# An antibody Fv against a DUF1311 domain-containing protein

The target is a DUF1311 domain-containing protein, and the sequence used here may be just one domain of it.

Target sequence: MRAYILTIALALSTSSSFAVSTCDSMPTKNQRMDCWSNLIGDYQREAEEYAFAVQESKKVPANVKHAVEEKHQAISNDANARCRKDELGYPENTCYIQQIQMFKDFTYKQTSKFGVPDKRLN

The binder is an antibody Fv with two chains, VH and VL. Residues are numbered sequentially along each chain, with no antibody numbering scheme.

Starting design: VH: EVQLVESGGGLVKPGGSLRLSCAASGFTFYLYDMSWVRQTPEKRLEWVATISKGGDDTYFPDSVQGRFTISRDNAKNSLYLQMNSLRAEDTAVYYCARISSIFMSGGFDSWGQGTTVTVSS VL: DIVMTQTPLSLSVTPGQPASISCKSSQSLLSSDGRTYLNWYLQKPGQSPQLLIYLASRRFSGVPDRFSGSGSGTDFTLKISRVEAEDVGVYYCLQTLQSPRTFGGGTKVEIK

A model of the two together, with the target as the first chain:
């Protein structure tokens, strides 16, 4: 059911073009913006919980915790630097989500050997 | 780079009204809850208003509830504070502030330079 | 409303020496989610406030590691391990556990 992008639970780990199709098909500009805000909010929340799990770990070294925190705080700036801009001058929303997923990948690579649960897929 | 630029401050008599504006740039405005925070002449900081990213939910302390209205225009990257029935104690520098999404902390991670509101006879 | 009390009201520090600022809340800032909703800000002369510490102990991006926050429950401390000239200004704590968000009264830090 994750591949059926008719629901708010878009599994962008499976397809980013699917996510674009769902929110961008909304009839008004405000509805499209609300759709994207809610979807990105879910991804941001997931990233926050992953970063929090790292910070609460007793096994992750302090320098690794610091690197994860800095990477987490950098997501917005990274999107602004790396992403093509939409008509309003903002990073394209699918690219923004990709930056969040790259943070999750970074966090997995840095912390899985210390026993932090893999939170890339939710 | 995040930028928040306030405008619309000035001198107003008690009972008067004033509308503040904040122009946002350097971040995706409609993804963030936004606030107004004021600083009194005594340098005390006071939260004044919050609006949700979609604009549907607004929050105020008792000191301004019913007198102030917060709104946003996500297409124009703009935040507004309508202040009515102004009182001398509303005299302050008014800051536009972005609410942090980091670890759901709810703090203010970016502030404008402020605009001064003076309420005096 | 949660009352935030800061001490001292002002602090004069010799450059290179440590400084410690206290913030006390009228009730616990620890949420059921395991987070402690206490933030620290610095307002340098002629500037707007800037975030230093969030969730009691986490440094915001770009904040030097000489700044550290500690505490839980109702008692919180901001420490500067070696005060530098650019650290002068007014420090504020902020609770974000419940509405209304409330600030402490501020602590002015000066170089003697």
């Amino acid at each position: 059911m994750r591949a059926y992008i008719l629901t708010i639970a878009l599994a962008l780990s499976t397809s980013s073009s699917f996510a674009v199709s769902t929110c961008d098909s909304m009839p008004t500009k405000n509805q499209r913006m609300d759709c994207w805000s809610n979807l990105i909010g879910d991804y941001q929340r997931e990233a926050e919980e992953y970063a929090f799990a790292v910070q609460e770990s007793k096994k992750v070294p302090a320098n690794v915790k610091h690197a994860v925190e800095e990477k987490h705080q950098a997501i917005s700036n990274d999107a602004n630097a790396r992403c093509r801009k939409d008509e309003l001058g903002y990073p394209e929303n699918t690219c923004y989500i990709q930056q969040i997923q790259m943070f999750k990948d970074f966090t997995y690579k840095q912390t899985s050997k210390f026993g932090v649960p893999d939170k890339r897929l939710n | 780079e995040v930028q928040l630029v306030e405008s619309g401050g000035g001198l107003v008599k008690p009972g008067g009204s004033l509308r503040l504006s904040c122009a946002a740039s350097g971040f995706t405005f409609y993804l963030y809850d936004m606030s107004w925070v004021r600083q009194t002449p005594e340098k005390r900081l006071e939260w004044v208003a919050t609006i949700s990213k979609g604009g549907d939910d607004t929050y105020f302390p008792d000191s301004v509830q019913g007198r102030f209205t917060i709104s946003r225009d996500n297409a124009k990257n703009s935040l507004y504070l309508q202040m009515n029935s102004l009182r001398a104690e509303d005299t302050a520098v008014y800051y536009c502030a972005r609410i942090s999404s980091i670890f759901m902390s709810g703090g203010f991670d970016s502030w404008g330079q402020g605009t001064t509101v003076t309420v005096s006879s | 409303d949660i009352v935030m009390t800061q001490t001292p009201l002002s602090l004069s520090v010799t450059p290179g020496q440590p400084a410690s600022i206290s913030c006390k809340s009228s009730q616990s800032l620890l949420s059921s989610d395991g987070r402690t909703y206490l933030n620290w800000y610095l307002q340098k002369p002629g500037q707007s406030p800037q975030l230093l510490i969030y969730l009691a102990s986490r440094r915001f991006s770009g904040v030097p590691d000489r700044f550290s926050g500690s505490g839980s429950g109702t008692d919180f401390t901001l420490k500067i391990s070696r005060v530098e000239a650019e650290d002068v200004g007014v420090y504020y704590c902020l609770q974000t556990l419940q509405s209304p968000r409330t600030f402490g009264g501020g602590t002015k830090v000066e170089i003697k």

The site is mostly helical, with a loop that carries target Tyr90. In the starting design, CDR-H1 sits against target Met33, Ser37, Ile40, Tyr90, Asn93 and Tyr96. CDR-H3 and VL meet a more acidic surface that includes target Glu49, Phe52, Glu69 and Gln73.

Every structure and outcome here comes from computational prediction, and none is a laboratory measurement. Each variant is built on and compared with the working design, the best one up to that point.

## VH Tyr30 to Phe

Status of VH Tyr30 to Phe: predicted affinity falls below that of the starting design, which stays in place. In CDR-H1, Tyr30 rests against target Met33, Ser37 and Tyr90 and hydrogen bonds to target Asn93. Phe keeps the ring but lacks the hydroxyl, and the variant has no reliable pose. The hydroxyl probably helps fix this loop on the target.

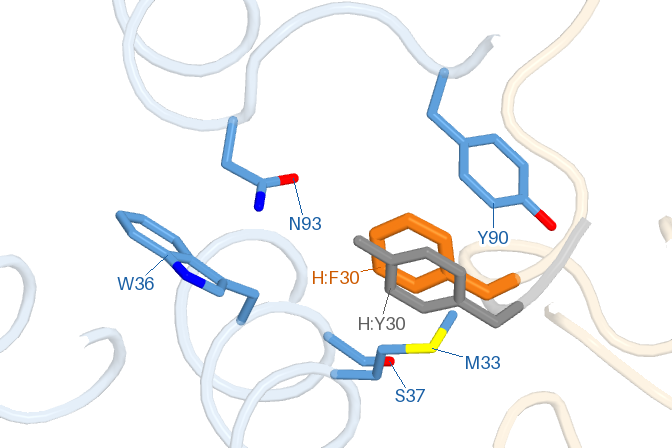
VH Tyr30 to Phe, with the old side chain in gray, the new one in orange, and target residues including Met33, Ser37, Tyr90 and Asn93 in blue. In every panel, a dashed line is a polar contact in that particular model; only those that persist from model to model count as bonds in the text.

## VH Ser105 to Leu

Basically, VH Ser105 to Leu pushes predicted binding upward, and the variant becomes the working design. Neither residue makes a lasting target contact from this CDR-H3 position, and nearby VH Phe103 actually loses its packing against target Glu69 and His72. The contacts do not explain the gain, though Leu may influence the shape of the loop.

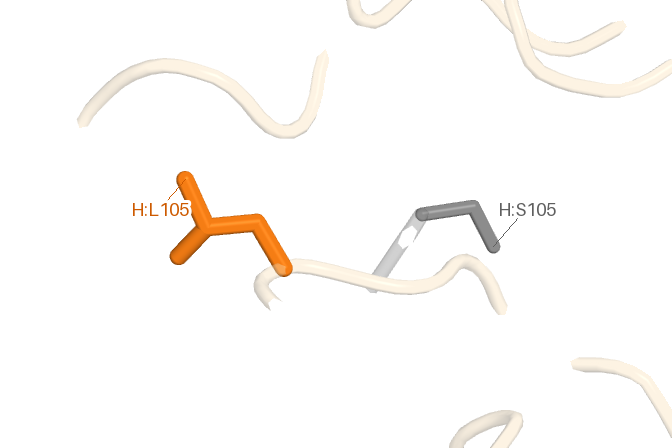
VH Ser105 to Leu, with the old binder laid onto the new pose and no target residue near enough to draw.

## VL Leu55 to Arg

The thing to know about VL Leu55 to Arg is that it greatly weakens the predicted interaction, so Leu stays. This CDR-L2 leucine has no consistent contact with the target, yet with Arg the complex cannot be placed with confidence. A long, charged side chain may disturb the neighboring loops, even with acidic target residues nearby.

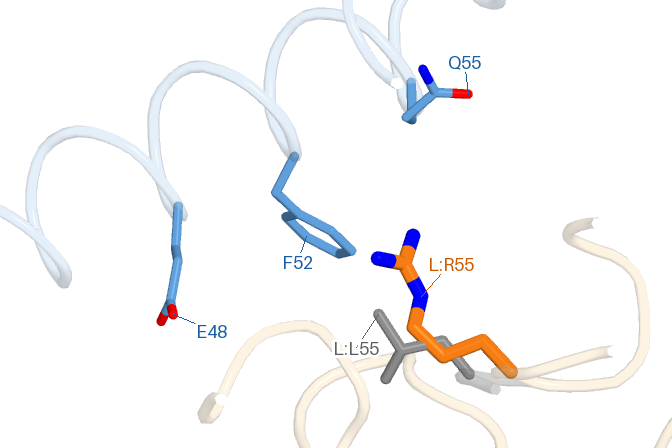
VL Leu55 to Arg, shown with target Glu48, Phe52 and Gln55.

## VH Asp56 to Thr and VL Ser61 to Asn

For the variant with VH Asp56 to Thr and VL Ser61 to Asn, we'd expect stronger binding than the working design's, and both mutations are carried forward. VH position 56, in CDR-H2, has no steady contact before or after.

In CDR-L2, Ser61 makes a backbone hydrogen bond to target Gln73. Asn keeps it, adds a hydrogen bond to the backbone of target Glu70, and packs against both residues. VL Tyr54 also gains packing on target Glu69. The longer reach of the amide is a plausible explanation, but neither mutation is tested alone.

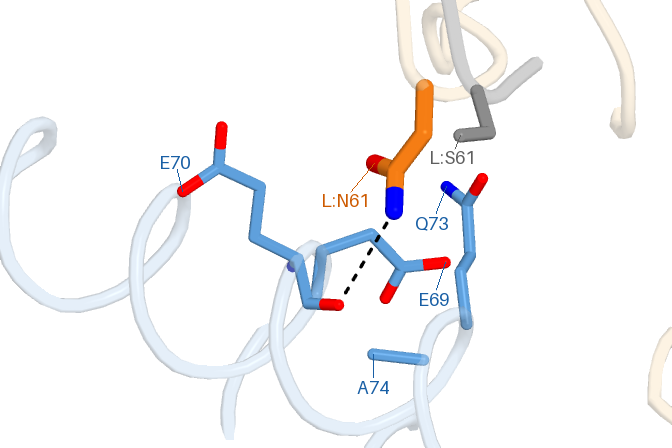
VL Ser61 to Asn, shown with target Glu69, Glu70, Gln73 and Ala74.

## VH Gly54 to Phe and VL Asn61 to Lys

Status of VH Gly54 to Phe with VL Asn61 to Lys: predicted affinity drops sharply, and neither is kept. In CDR-H2, Gly54 only grazes target Asp34, whereas Phe lies against target Asp34, Ser37 and Asn38. Lys61 holds on to target Gln73 but gives up the contacts with Glu70.

Elsewhere, some contacts form, while VH Tyr32 loses a hydrogen bond to target Ser76 and VH Ile102 comes off target Gln73. The new ring may shift the Fv, or the lost amide may matter; the pair cannot tell us which.

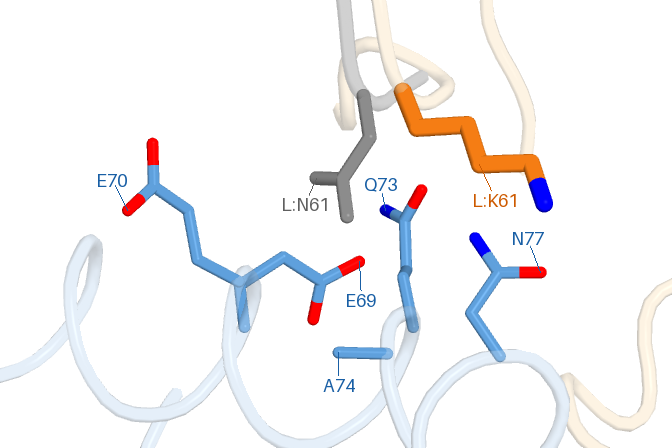
VL Asn61 to Lys, shown with target residues including Glu69, Glu70 and Gln73.

## VH Lys53 to Arg and VL Arg58 to Asn

Basically, VH Lys53 to Arg with VL Arg58 to Asn pushes predicted binding downward, and both are set aside. In CDR-H2, Lys53 just brushes target Ser37, while Arg packs against it and hydrogen bonds to its backbone and to target Gln44. VH Phe103 gains contacts too. In CDR-L2, however, Asn58 hardly reaches target Gln55, which Arg58 lies against. Losing a positive charge beside an acidic surface may outweigh the additions, although the two effects are not separated.

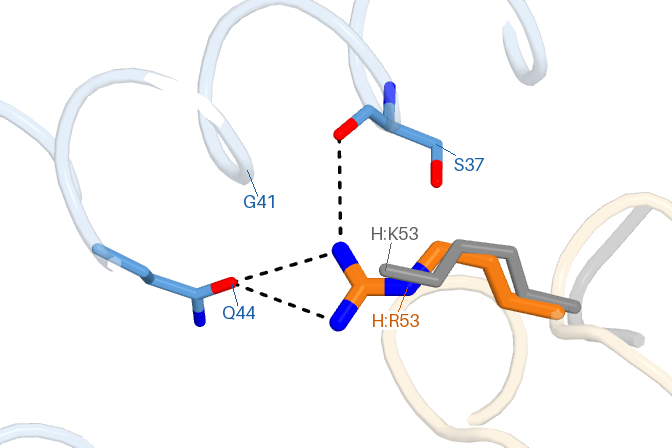
VH Lys53 to Arg, shown with target Ser37, Gly41 and Gln44.

## VL Arg58 to Glu

The thing to know about VL Arg58 to Glu is that it severely weakens the modelled interaction, so Arg remains. Where Arg packs against target Gln55, Glu leaves the Fv without a dependable pose. Repulsion from target Glu48 and Glu69 is a likely cause, and it fits the milder loss in the variant carrying neutral Asn here.

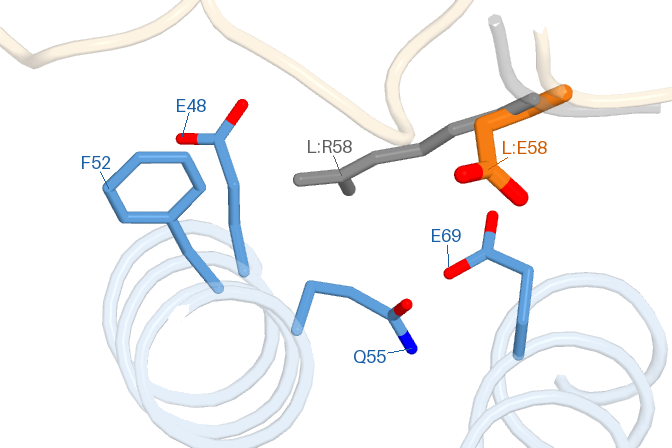
VL Arg58 to Glu, shown with target Glu48, Phe52, Gln55 and Glu69.

## VH Ser101 to Gly

For the VH Ser101 to Gly variant, we'd expect weaker binding than the working design's, and Ser is retained. This CDR-H3 serine lightly touches target Gln44. Gly has no stable contact, although VH Phe103 gains a backbone hydrogen bond to target Glu48. Removing the side chain may make the loop too flexible, as well as costing a small polar contact.

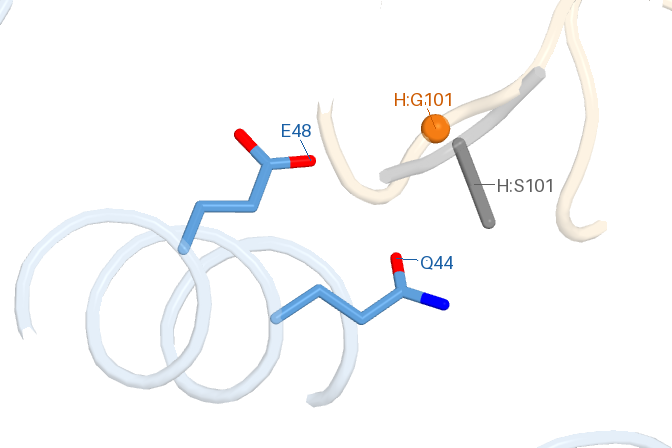
VH Ser101 to Gly, shown with target Gln44 and Glu48.

## VL Arg35 to Ile

Status of VL Arg35 to Ile: predicted affinity is diminished, and the working design is unchanged. From CDR-L1, Arg35 forms salt bridges with target Glu48 and Glu49 and lies against target Phe52. Ile preserves only the packing. VH Phe103 and Met104 pick up backbone hydrogen bonds to target Glu48, but these apparently cannot replace the charge pairing.

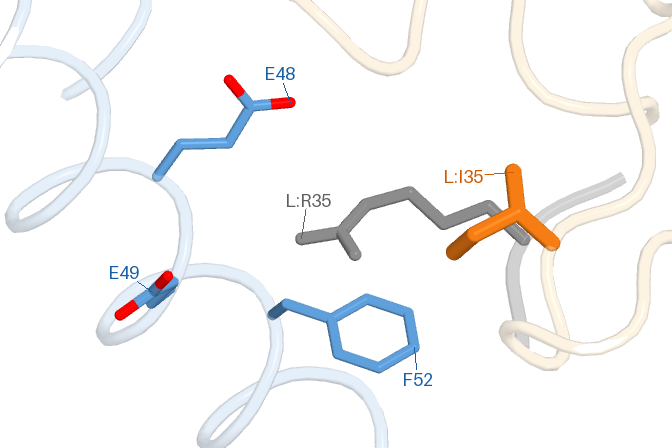
VL Arg35 to Ile, shown with target Glu48, Glu49 and Phe52.

## VH Thr28 to Leu

Basically, VH Thr28 to Leu pushes predicted binding far downward, so Thr stays. In CDR-H1, Thr28 nestles against target Tyr90, and with Leu no trustworthy pose emerges. Leu is larger and has no hydroxyl, which suggests that this spot suits a compact, partly polar side chain.

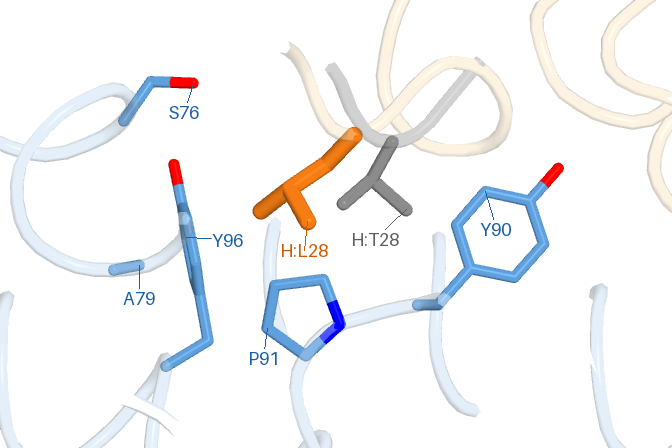
VH Thr28 to Leu, shown with target residues including Tyr90, Pro91 and Tyr96.

## VH Ile102 to Ser

The thing to know about VH Ile102 to Ser is that it weakens the predicted interaction by a wide margin, and it is dropped. Ile102, in CDR-H3, packs against target His72 and Gln73. Ser instead hydrogen bonds to target Glu48. Its loop neighbors gain contacts with target Glu48 and Phe52, while VL Tyr54 loses packing on target Glu69 and Gln73. The branched hydrophobic side chain seems to hold the loop against the His72 helix.

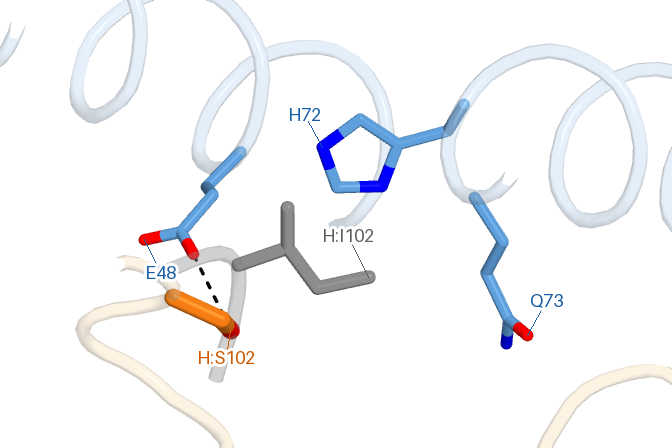
VH Ile102 to Ser, shown with target Glu48, His72 and Gln73.

## VH Ser101 to Gly and VL Arg59 to Pro

For the variant with VH Ser101 to Gly and VL Arg59 to Pro, we'd expect binding weaker than the working design's, so neither is adopted. Gly101 trades a light touch on target Gln44 for one on Glu48. In CDR-L2, Pro59 preserves the backbone hydrogen bond that Arg makes to target Gln73, though VL Tyr54 loses packing on target Glu69. Gly101 is unfavorable by itself and could account for the decline; Pro does not rescue it.

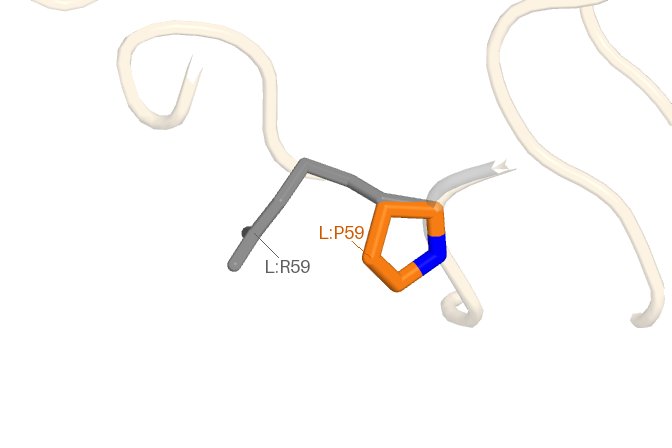
VL Arg59 to Pro, with no target residue near enough to draw.

## VL Tyr54 to Thr

Status of VL Tyr54 to Thr: predicted affinity improves, and this becomes the working design. Tyr54, a framework residue beside CDR-L2, packs against and hydrogen bonds to target Glu69 and Gln73. Thr makes no sustained target contact.

The new contacts are all in VH: Tyr30 packs on target Ser37, Ser101 hydrogen bonds to target Gln44, and Phe103 settles against target Gln73. Removing the large ring may give the VH loops room to sit better.

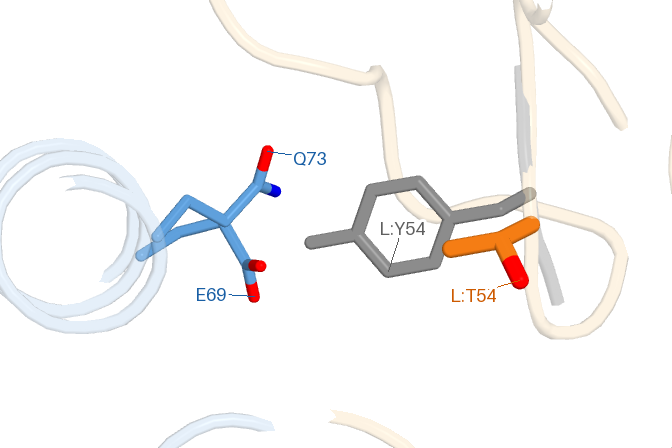
VL Tyr54 to Thr, shown with target Glu69 and Gln73.

## VH Thr28 to Tyr

Basically, VH Thr28 to Tyr pushes predicted binding steeply downward, and Thr is kept. Tyr extends the contact with target Tyr90 to Pro91 and Tyr96, but VH Ser101 loses its hydrogen bond to target Gln44. As with Leu, extra bulk probably prevents the Fv from seating well. Tyr has a hydroxyl, so that group alone does not seem sufficient.

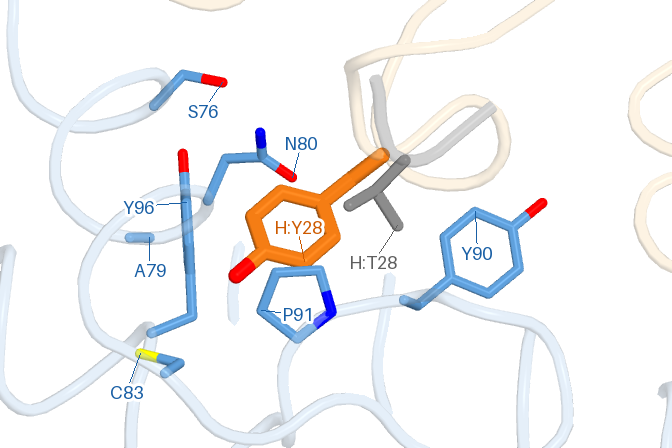
VH Thr28 to Tyr, shown with target residues including Asn80, Tyr90, Pro91 and Tyr96.

## VH Tyr30 to Gln and VL Phe60 to Leu

The thing to know about VH Tyr30 to Gln with VL Phe60 to Leu is that the pair greatly weakens the predicted interaction, and both are discarded. No convincing pose remains. Gln can hydrogen bond but lacks the ring that lies on target Met33, Ser37 and Tyr90. Phe60, in CDR-L2, only skims target Gln73, though it may support its own loop. Together with the Phe30 result, this suggests that position 30 needs both ring and hydroxyl, but Leu60 may share the blame.

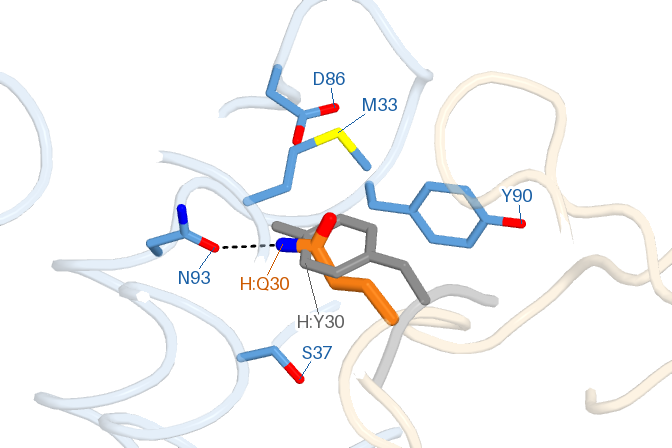
VH Tyr30 to Gln, shown with target residues including Met33, Ser37, Tyr90 and Asn93.

## VH Leu31 to Phe and VH Phe103 to Tyr

For the variant with VH Leu31 to Phe and VH Phe103 to Tyr, we'd expect binding roughly on par with the working design's, which stays as it is. In CDR-H1, Phe31 covers the same target residues as Leu: Ser37, Ile40 and Tyr96. In CDR-H3, Tyr103 leaves target Gln73, packs against target Glu48 and His72, and hydrogen bonds to target Glu69. Both mutations may be tolerated, or their effects may cancel.

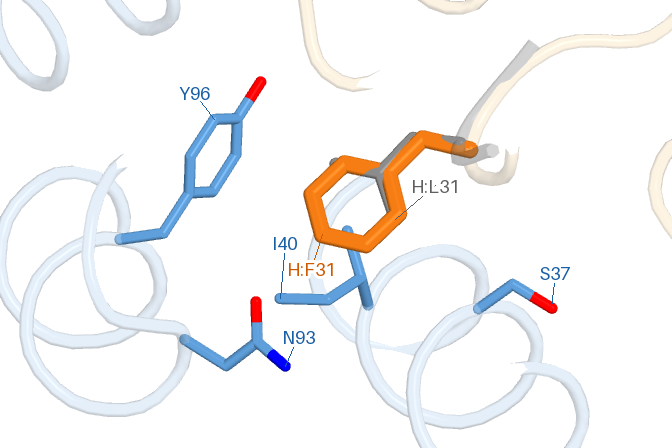
VH Leu31 to Phe, shown with target Ser37, Ile40, Asn93 and Tyr96.

## The resulting design

The best design overall carries VH Asp56 to Thr, VH Ser105 to Leu, VL Tyr54 to Thr and VL Ser61 to Asn. It is predicted to bind far better than the starting design, and its interface is modelled with confidence.

Final design: VH: EVQLVESGGGLVKPGGSLRLSCAASGFTFYLYDMSWVRQTPEKRLEWVATISKGGTDTYFPDSVQGRFTISRDNAKNSLYLQMNSLRAEDTAVYYCARISSIFMLGGFDSWGQGTTVTVSS VL: DIVMTQTPLSLSVTPGQPASISCKSSQSLLSSDGRTYLNWYLQKPGQSPQLLITLASRRFNGVPDRFSGSGSGTDFTLKISRVEAEDVGVYYCLQTLQSPRTFGGGTKVEIK

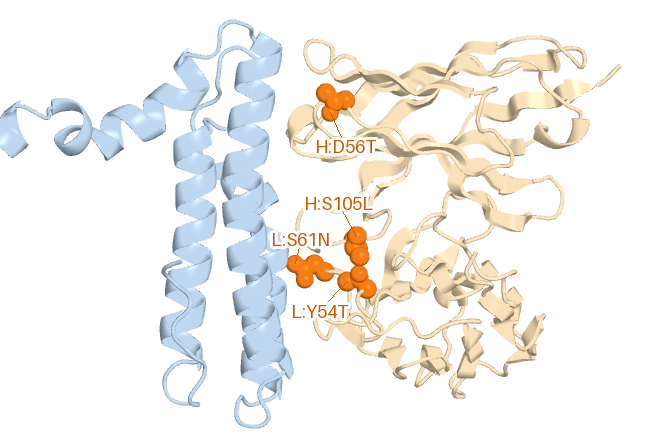
The whole final complex, with the target in pale blue, the binder in pale orange, and side chains that differ from the start as orange spheres.

## What this target wants from a binder

Around target Tyr90, the predictions favor a compact Thr at VH 28 and Tyr at VH 30, whose hydroxyl can reach target Asn93. A hydrophobic side chain at VH 31 covers target Ile40 and Tyr96. In CDR-H3, they favor Ser101 facing target Gln44, hydrophobic Ile102 on target His72 and Gln73, and Leu105, whose benefit is unexplained.

On the acidic surface, they favor Arg at VL 35 for target Glu48 and Glu49, and Arg at VL 58, which pairs with target Glu69 in the final model. Small Thr is preferred to Tyr at VL 54. Asn at VL 61 fits against target Glu70 and Gln73, though its gain comes jointly with VH Thr56.

The predictions argue against bulk at VH 28, Phe at VH 30, Gly at VH 101, Ser at VH 102, Arg at VL 55, and removing or reversing the charge of the arginines at VL 35 and 58. Added contacts alone are a poor guide here, since several variants gain them and are still predicted to bind more weakly.